# Varying a minibinder against a DUF1795 protein

The starting design is a 78-residue minibinder that rests its second helix against a hydrophobic patch on a DUF1795 domain-containing protein from Eubacterium. All structures and binding effects described here come from computation, not experiment.

Target: MQKLLIGNAFDSFLLCEGEVDTSNTFAINGRINQKFYNADELEAIPDEFVYWRDIKHIFFEMIKGHKVPSKMKLVFALSKTKYSDILMKSQMAISESEIGGLYIHVMFEDNSLHIITGTSINTFTMDKTLDKYWDKTISNFLSEHFNCDLL

Starting binder: SGKVYIAKEILEVQIEDGKLHVEFIDENGEEQVAIVSFENIENYEDSIVMTDEDGNEYIFSRELIKSNEYLLFYLLLS

Here is the predicted structure of the unmutated complex.
Amino acid sequence: MQKLLIGNAFDSFLLCEGEVDTSNTFAINGRINQKFYNADELEAIPDEFVYWRDIKHIFFEMIKGHKVPSKMKLVFALSKTKYSDILMKSQMAISESEIGGLYIHVMFEDNSLHIITGTSINTFTMDKTLDKYWDKTISNFLSEHFNCDLL
Amino acid sequence: SGKVYIAKEILEVQIEDGKLHVEFIDENGEEQVAIVSFENIENYEDSIVMTDEDGNEYIFSRELIKSNEYLLFYLLLS
């Protein structure tokens, strides 16, 4: 019997947004509120969204209770500080500045869980190499941590 | 040392007081409740083992976990 790692798997991802539908709709805007900070503090913040590890406790407070939420949606993003590693490993001929975002959409509705990926490229292209690499990367991540496939 | 329970059917899953509450029917047909903290959940290739504060162990097959996608959601994101 082989032990798999569980827990904190999403802690290093950023949360772009979250939504929980129970008796009410609750929402989290993960975007850093720049007006809360001065310019020096903003330069020390490498990403425009909050890390999951820093906000997940609020999300789990929203889903507390004996009734299962009717709908939940989380949009995660890879930190831009990780883009160089992605490009080095994939050996793609695009620059970090051309990547607009690398996303994971986790959706739960009608007692069904769905996980899909998304990519954004700042230049127009018909090349799907980044999309396919990102799909593969997240598929491996889910298999490694949970022994499950993309849904 | 506690008892070992093998789950056959999940009845209900709730999140209360920062803990996971899983109501289930065990291998003897009896209703049980596992109340566990996330750090006391061990993931194996074919099963998940939850251990409560009294040392009781609760064994859920991978197939059973997949049948309750709310529990799977919780395990992914906690």

From that helix, binder Phe73 and Leu77 reach target side chains including Phe10, Phe59, Leu74 and Phe108. Elsewhere, binder Asn43 and Glu45 form backbone hydrogen bonds with the target's N-terminal segment, and binder Ile15 forms one with target Gly65. Each variant is compared with its parent, the best design so far.

## D17G+Y70H

Relative to the parent, D17G+Y70H is predicted to bind worse. Binder position 17 only grazes target Lys64 either way. Binder His70 keeps the tyrosine's contacts with target Val68 and Phe108 but loses target Pro69 and Met72. Neither substitution can be blamed individually, and both are dropped.

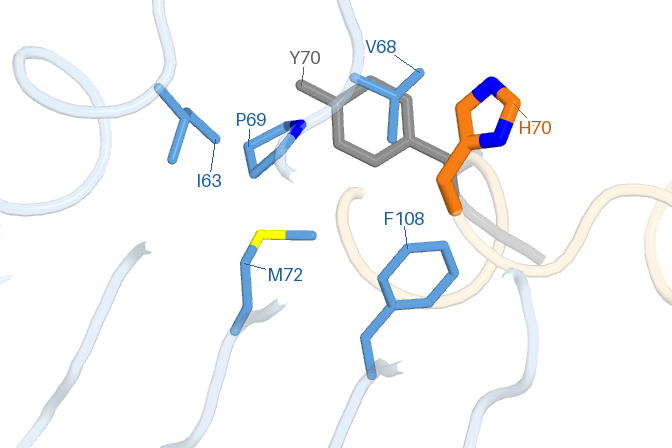
Y70H beside target Val68, Pro69, Met72 and Phe108, with the old side chain gray, the new one orange and target residues blue. Throughout, dashed lines are the polar contacts of just the one model drawn; the text counts only contacts that most of the models share.

## L75W

L75W makes the modelled interaction far weaker and is rejected. Binder Leu75 lies against target Ile6, whereas the variant cannot be placed reliably on the target. The much larger indole ring may not fit here.

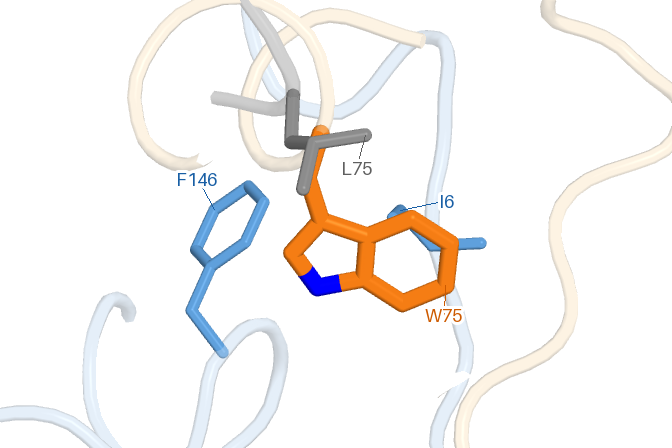
L75W laid onto the parent's pose, near target Ile6 and Phe146.

## E42W+S78D

As far as predicted binding goes, E42W+S78D is roughly neutral, so the parent stays. Binder position 42 trades target Lys3 for Leu5, and binder Glu45 loses its hydrogen bonds to the target. Binder Asp78 retains the bond to target Asn8, which uses only backbone atoms.

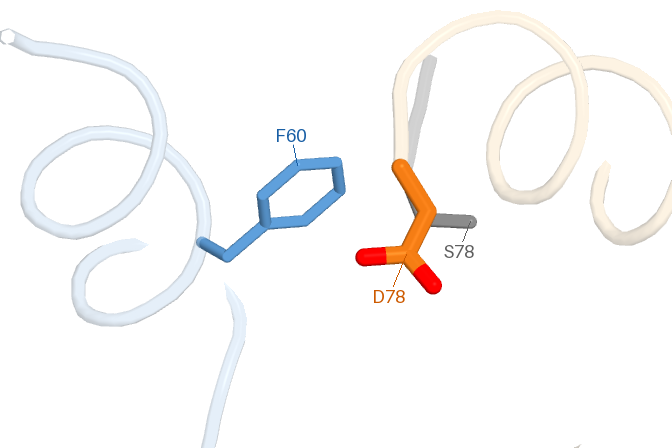
S78D shown with target Phe60.

## L77E

Applied to this binder, L77E is predicted to be highly detrimental and is discarded. Binder Leu77 nestles among target Phe10, Leu74 and Phe76, while the glutamate variant has no dependable bound structure. Burying a carboxylate among these greasy side chains is the likely cost.

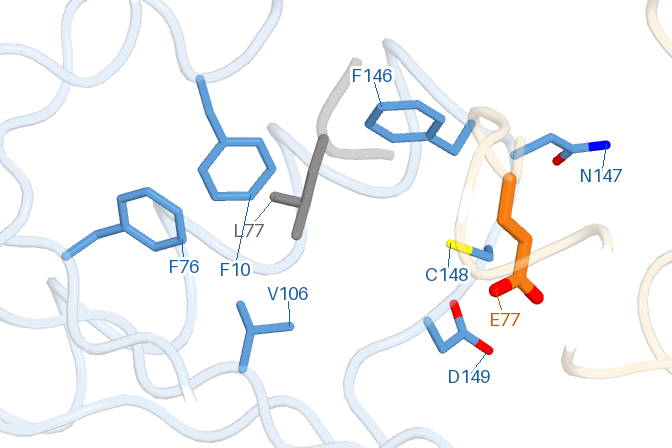
L77E overlaid on the parent's pose, with target Phe10, Phe76, Val106 and Phe146.

## L72M+L76E

Under L72M+L76E, the interface is expected to become far weaker, and the parent stands. Binder Leu72 touches target Leu113 and binder Leu76 touches target Phe146, but the variant's contacts are uncertain. Charge at position 76 is the chemical suspect, although the pair does not isolate it.

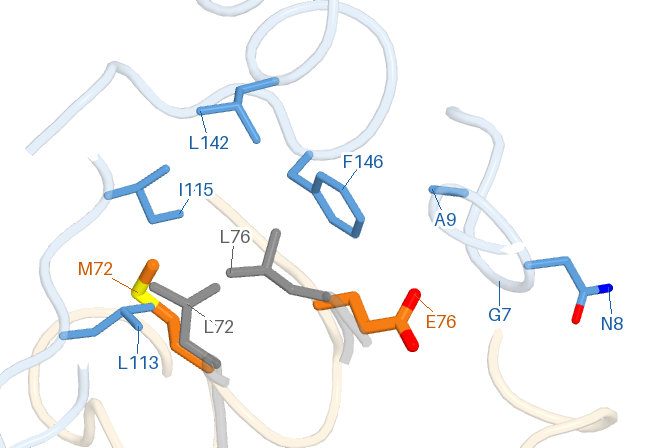
L72M+L76E laid onto the parent's pose, near target Leu113, Ile115, Leu142 and Phe146.

## I15V

With I15V, the parent is predicted to be roughly matched, so isoleucine stays. Binder Ile15 touches target Ile63 and bonds to target Gly65, while the shorter valine meets target Lys67 and Val68 instead. Some contacts with the target's N-terminus also disappear, at no apparent net cost.

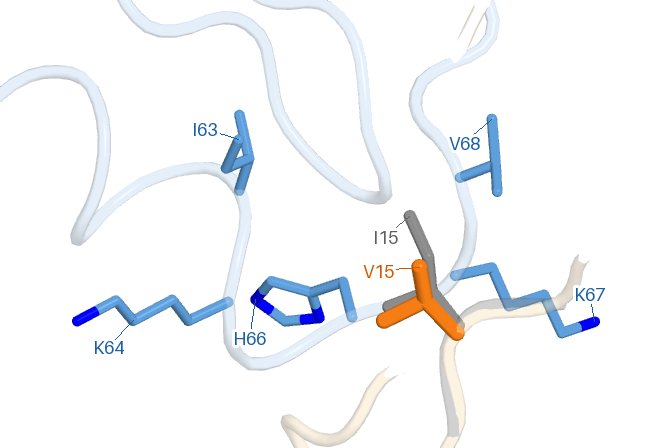
I15V with the parent laid onto the new pose, near target Ile63, Lys67 and Val68.

## Q14Y+L77I

Q14Y+L77I is predicted to bind better and becomes the parent. Binder Tyr14 rests on target His66, as glutamine did, and binder Glu16 gains a hydrogen bond to that histidine. Binder Ile77 keeps target Leu74 and the backbone bond to target Trp52, while exchanging target Phe10 and Phe76 for packing against Trp52, Phe59 and Phe60. An aromatic partner for histidine could help, as could a differently branched hydrophobe, but their contributions cannot be separated.

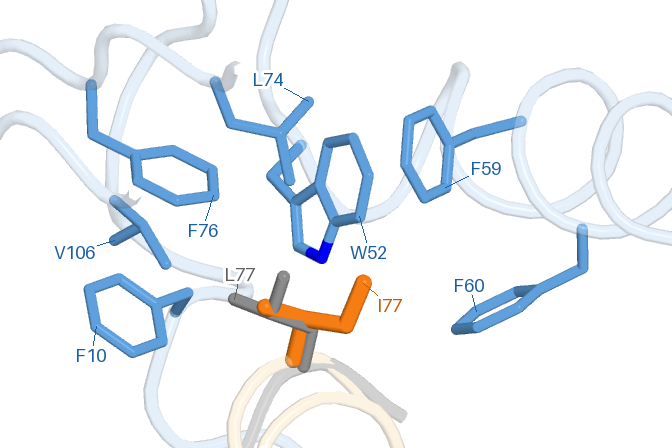
L77I among target Phe10, Trp52, Phe59, Phe60, Leu74 and Phe76.

## E69P

E69P makes the computed interaction stronger and is carried forward. Binder Glu69 lay against target Ser112 and Leu113, hydrogen bonding to the latter's backbone. Proline gives that up and contacts target Phe108 and Asn111. Its rigid ring may steady the beginning of the helix while offering nonpolar surface to the phenylalanine.

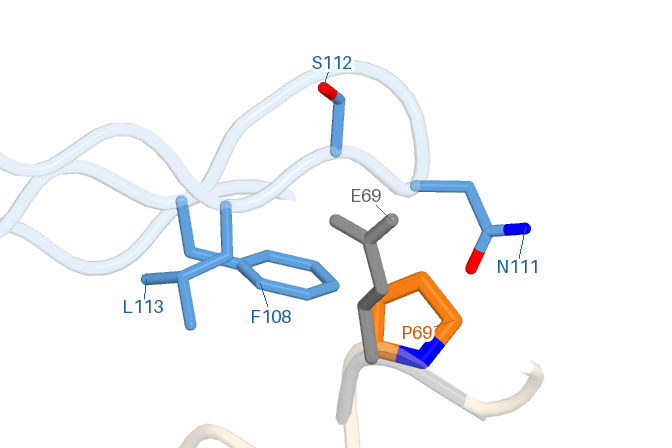
E69P beside target Phe108, Asn111, Ser112 and Leu113.

## S47F

For predicted binding, S47F is about neutral and is not kept. Binder Ser47 has no consistent target partner, whereas phenylalanine reaches target Met1. Chain ends are often mobile, which may make this contact worth little.

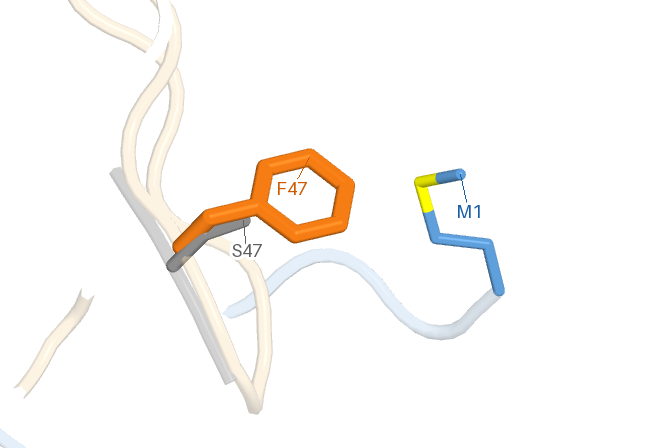
S47F next to target Met1.

## N43M+S78L

Applied to the parent, N43M+S78L is predicted to be detrimental and is dropped. Binder Asn43 pairs its backbone with target Leu4 and touches target Ile6; methionine shifts both bonding and packing to target Leu5. Binder Leu78 meets target Phe60 but loses serine's backbone bond to target Asn8. Disturbed backbone pairing at either site could be responsible.

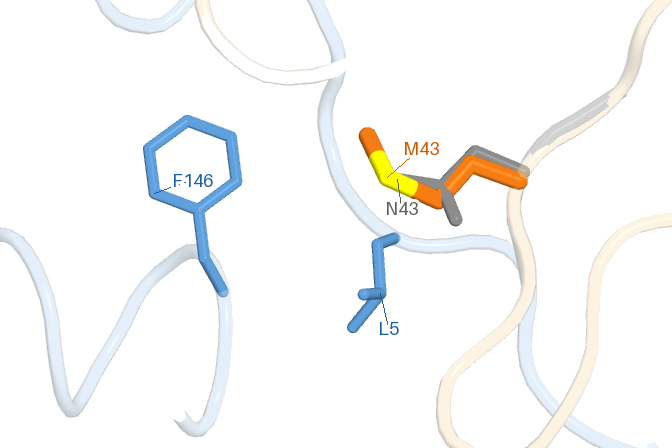
N43M with the parent laid onto the new pose, near target Leu5 and Phe146.

## F38V

Under F38V, the modelled interface is about as strong as before, and the parent remains. Binder Phe38 leans on target Phe60, while valine only brushes target Ile6 and Gly7. Binder Tyr74 picks up the Phe60 contact, perhaps compensating.

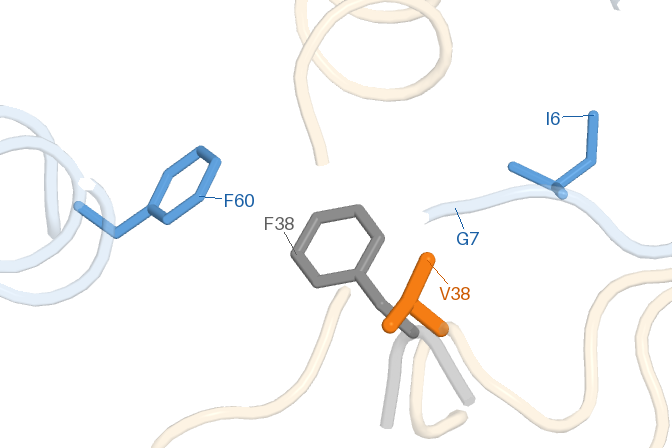
F38V with target Ile6, Gly7 and Phe60.

## L75W on the updated parent

If L75W is made here, the parent is expected to remain the better binder. Binder Leu75 now only skims target Ile6 and Phe146. Tryptophan presses against that phenylalanine, but binder Glu12 loses its hold on target His66. As before, bulk may interfere with how the binder settles, and leucine stays.

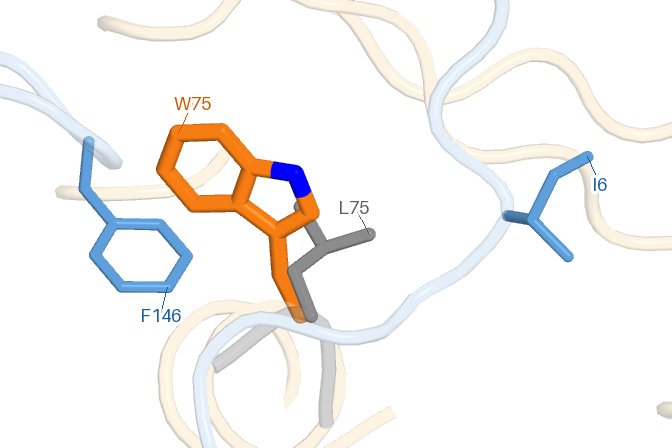
L75W beside target Ile6 and Phe146.

## E23W

E23W is predicted to bind about as well as the parent and is not adopted. Binder Glu23 scarcely reaches target His66, and tryptophan finds no lasting contact, suggesting a peripheral position.

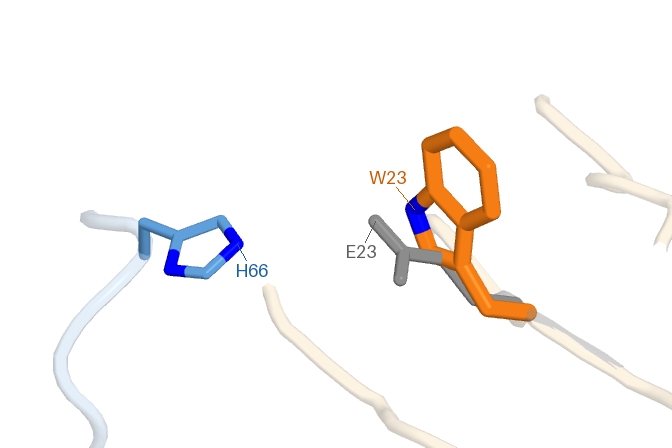
E23W shown with target His66.

## E16H+P69Q

E16H+P69Q makes the computed interaction far weaker and is rejected. In the parent, binder Glu16 grazes target Gly65 and His66, while binder Pro69 sits against target Phe108 and Asn111. The variant has no trustworthy placement. Losing proline is a plausible cause, but the histidine may contribute.

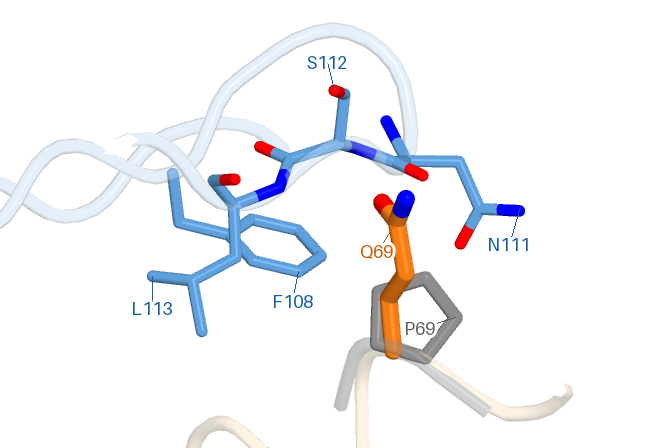
P69Q laid onto the parent's pose, near target Phe108, Asn111, Ser112 and Leu113.

## L76F

As far as predicted binding goes, L76F is detrimental, so leucine stays. Binder Leu76 touches target Phe10 and Phe146, and phenylalanine adds target Val106, Leu113, Ile115, Leu142 and Leu151. However, binder Leu72 loses target Leu113 and binder Phe73 loses target Phe59. The larger ring may win its contacts by displacing its neighbors.

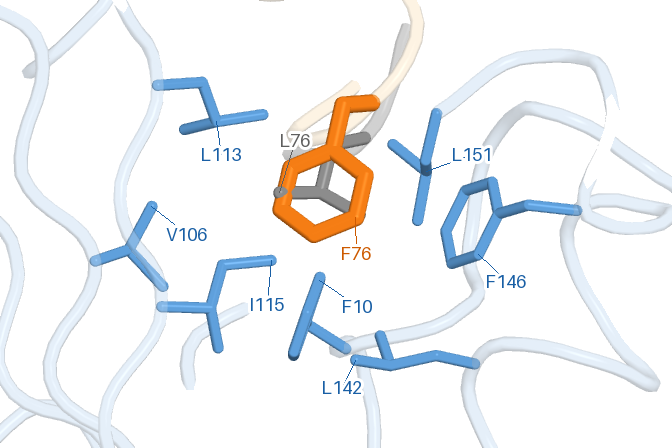
L76F among target Phe10, Val106, Leu113, Ile115, Leu142 and Phe146.

## Y70Q

Applied to this binder, Y70Q is predicted to be beneficial and is carried forward. Binder Gln70 keeps target Val68 and Phe108 but releases target Pro69 and Met72, while the binder's own Pro69 gains target Ser112. Histidine kept the same partners in D17G+Y70H, which fared worse, though with another parent and a second substitution. The contacts alone do not explain the gain.

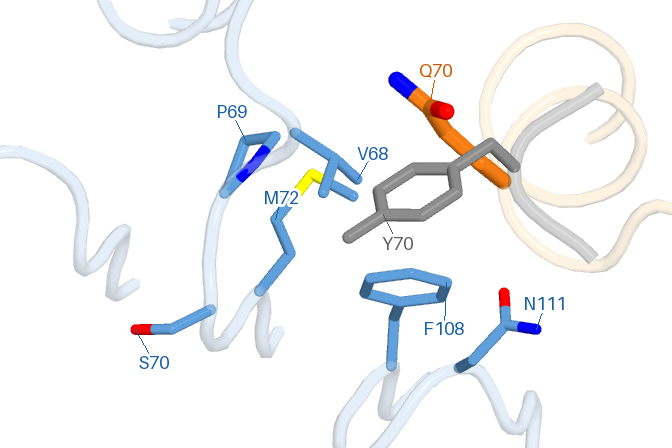
Y70Q beside target Val68, Pro69, Met72 and Phe108.

## P69R

Under P69R, the interface is expected to become far weaker, and proline stays. Binder Pro69 fits against target Phe108, Asn111 and Ser112, whereas the arginine variant yields no reliable arrangement. A long, flexible side chain may forfeit proline's compact fit, consistent with the glutamate and glutamine results.

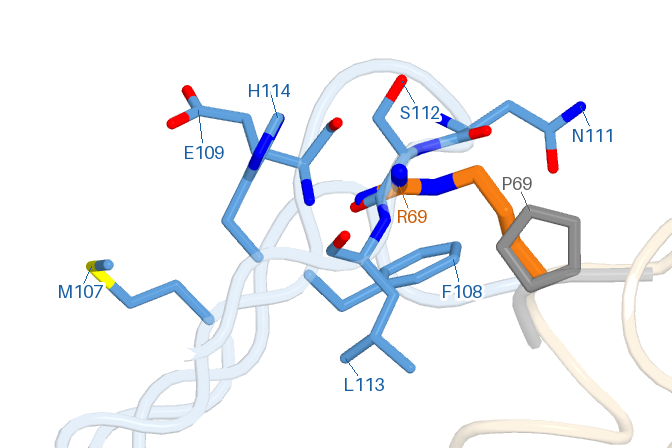
P69R overlaid on the parent's pose, near target Phe108, Asn111 and Ser112.

## What this target wants from a binder

The best design carries Q14Y+E69P+Y70Q+L77I. It is predicted to bind far better than the start, with a confidently modelled interface.

Final binder: SGKVYIAKEILEVYIEDGKLHVEFIDENGEEQVAIVSFENIENYEDSIVMTDEDGNEYIFSRELIKSNPQLLFYLLIS

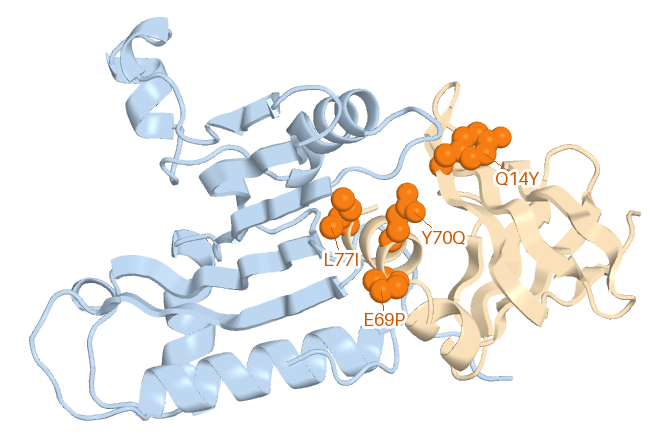
The final complex, with the target pale blue, the binder pale orange and side chains that differ from the start as orange spheres.

The predictions favor a hydrophobic helix face with carefully sized side chains. Binder Phe73, never varied, lies centrally against target Phe59, Met72, Leu74 and Phe108, supported by binder Leu72, Leu76 and Ile77. Near the beginning of the helix, proline is preferred at binder position 69, and glutamine over tyrosine at 70.

Around this core, binder positions 15, 43, 45 and 78 supply backbone hydrogen bonds. Binder Tyr14 covers target His66, though its benefit is seen only together with Ile77. Binder positions 15 and 38 tolerate valine, while aromatics at 23, 42 and 47 bring no evident gain.

The predictions disfavor extra bulk at binder positions 75 and 76, negative charge at 77 and probably 76, replacing the proline at 69, and the N43M+S78L pair. A side chain that touches more of the target does not necessarily improve predicted binding, so check what its neighbors lose.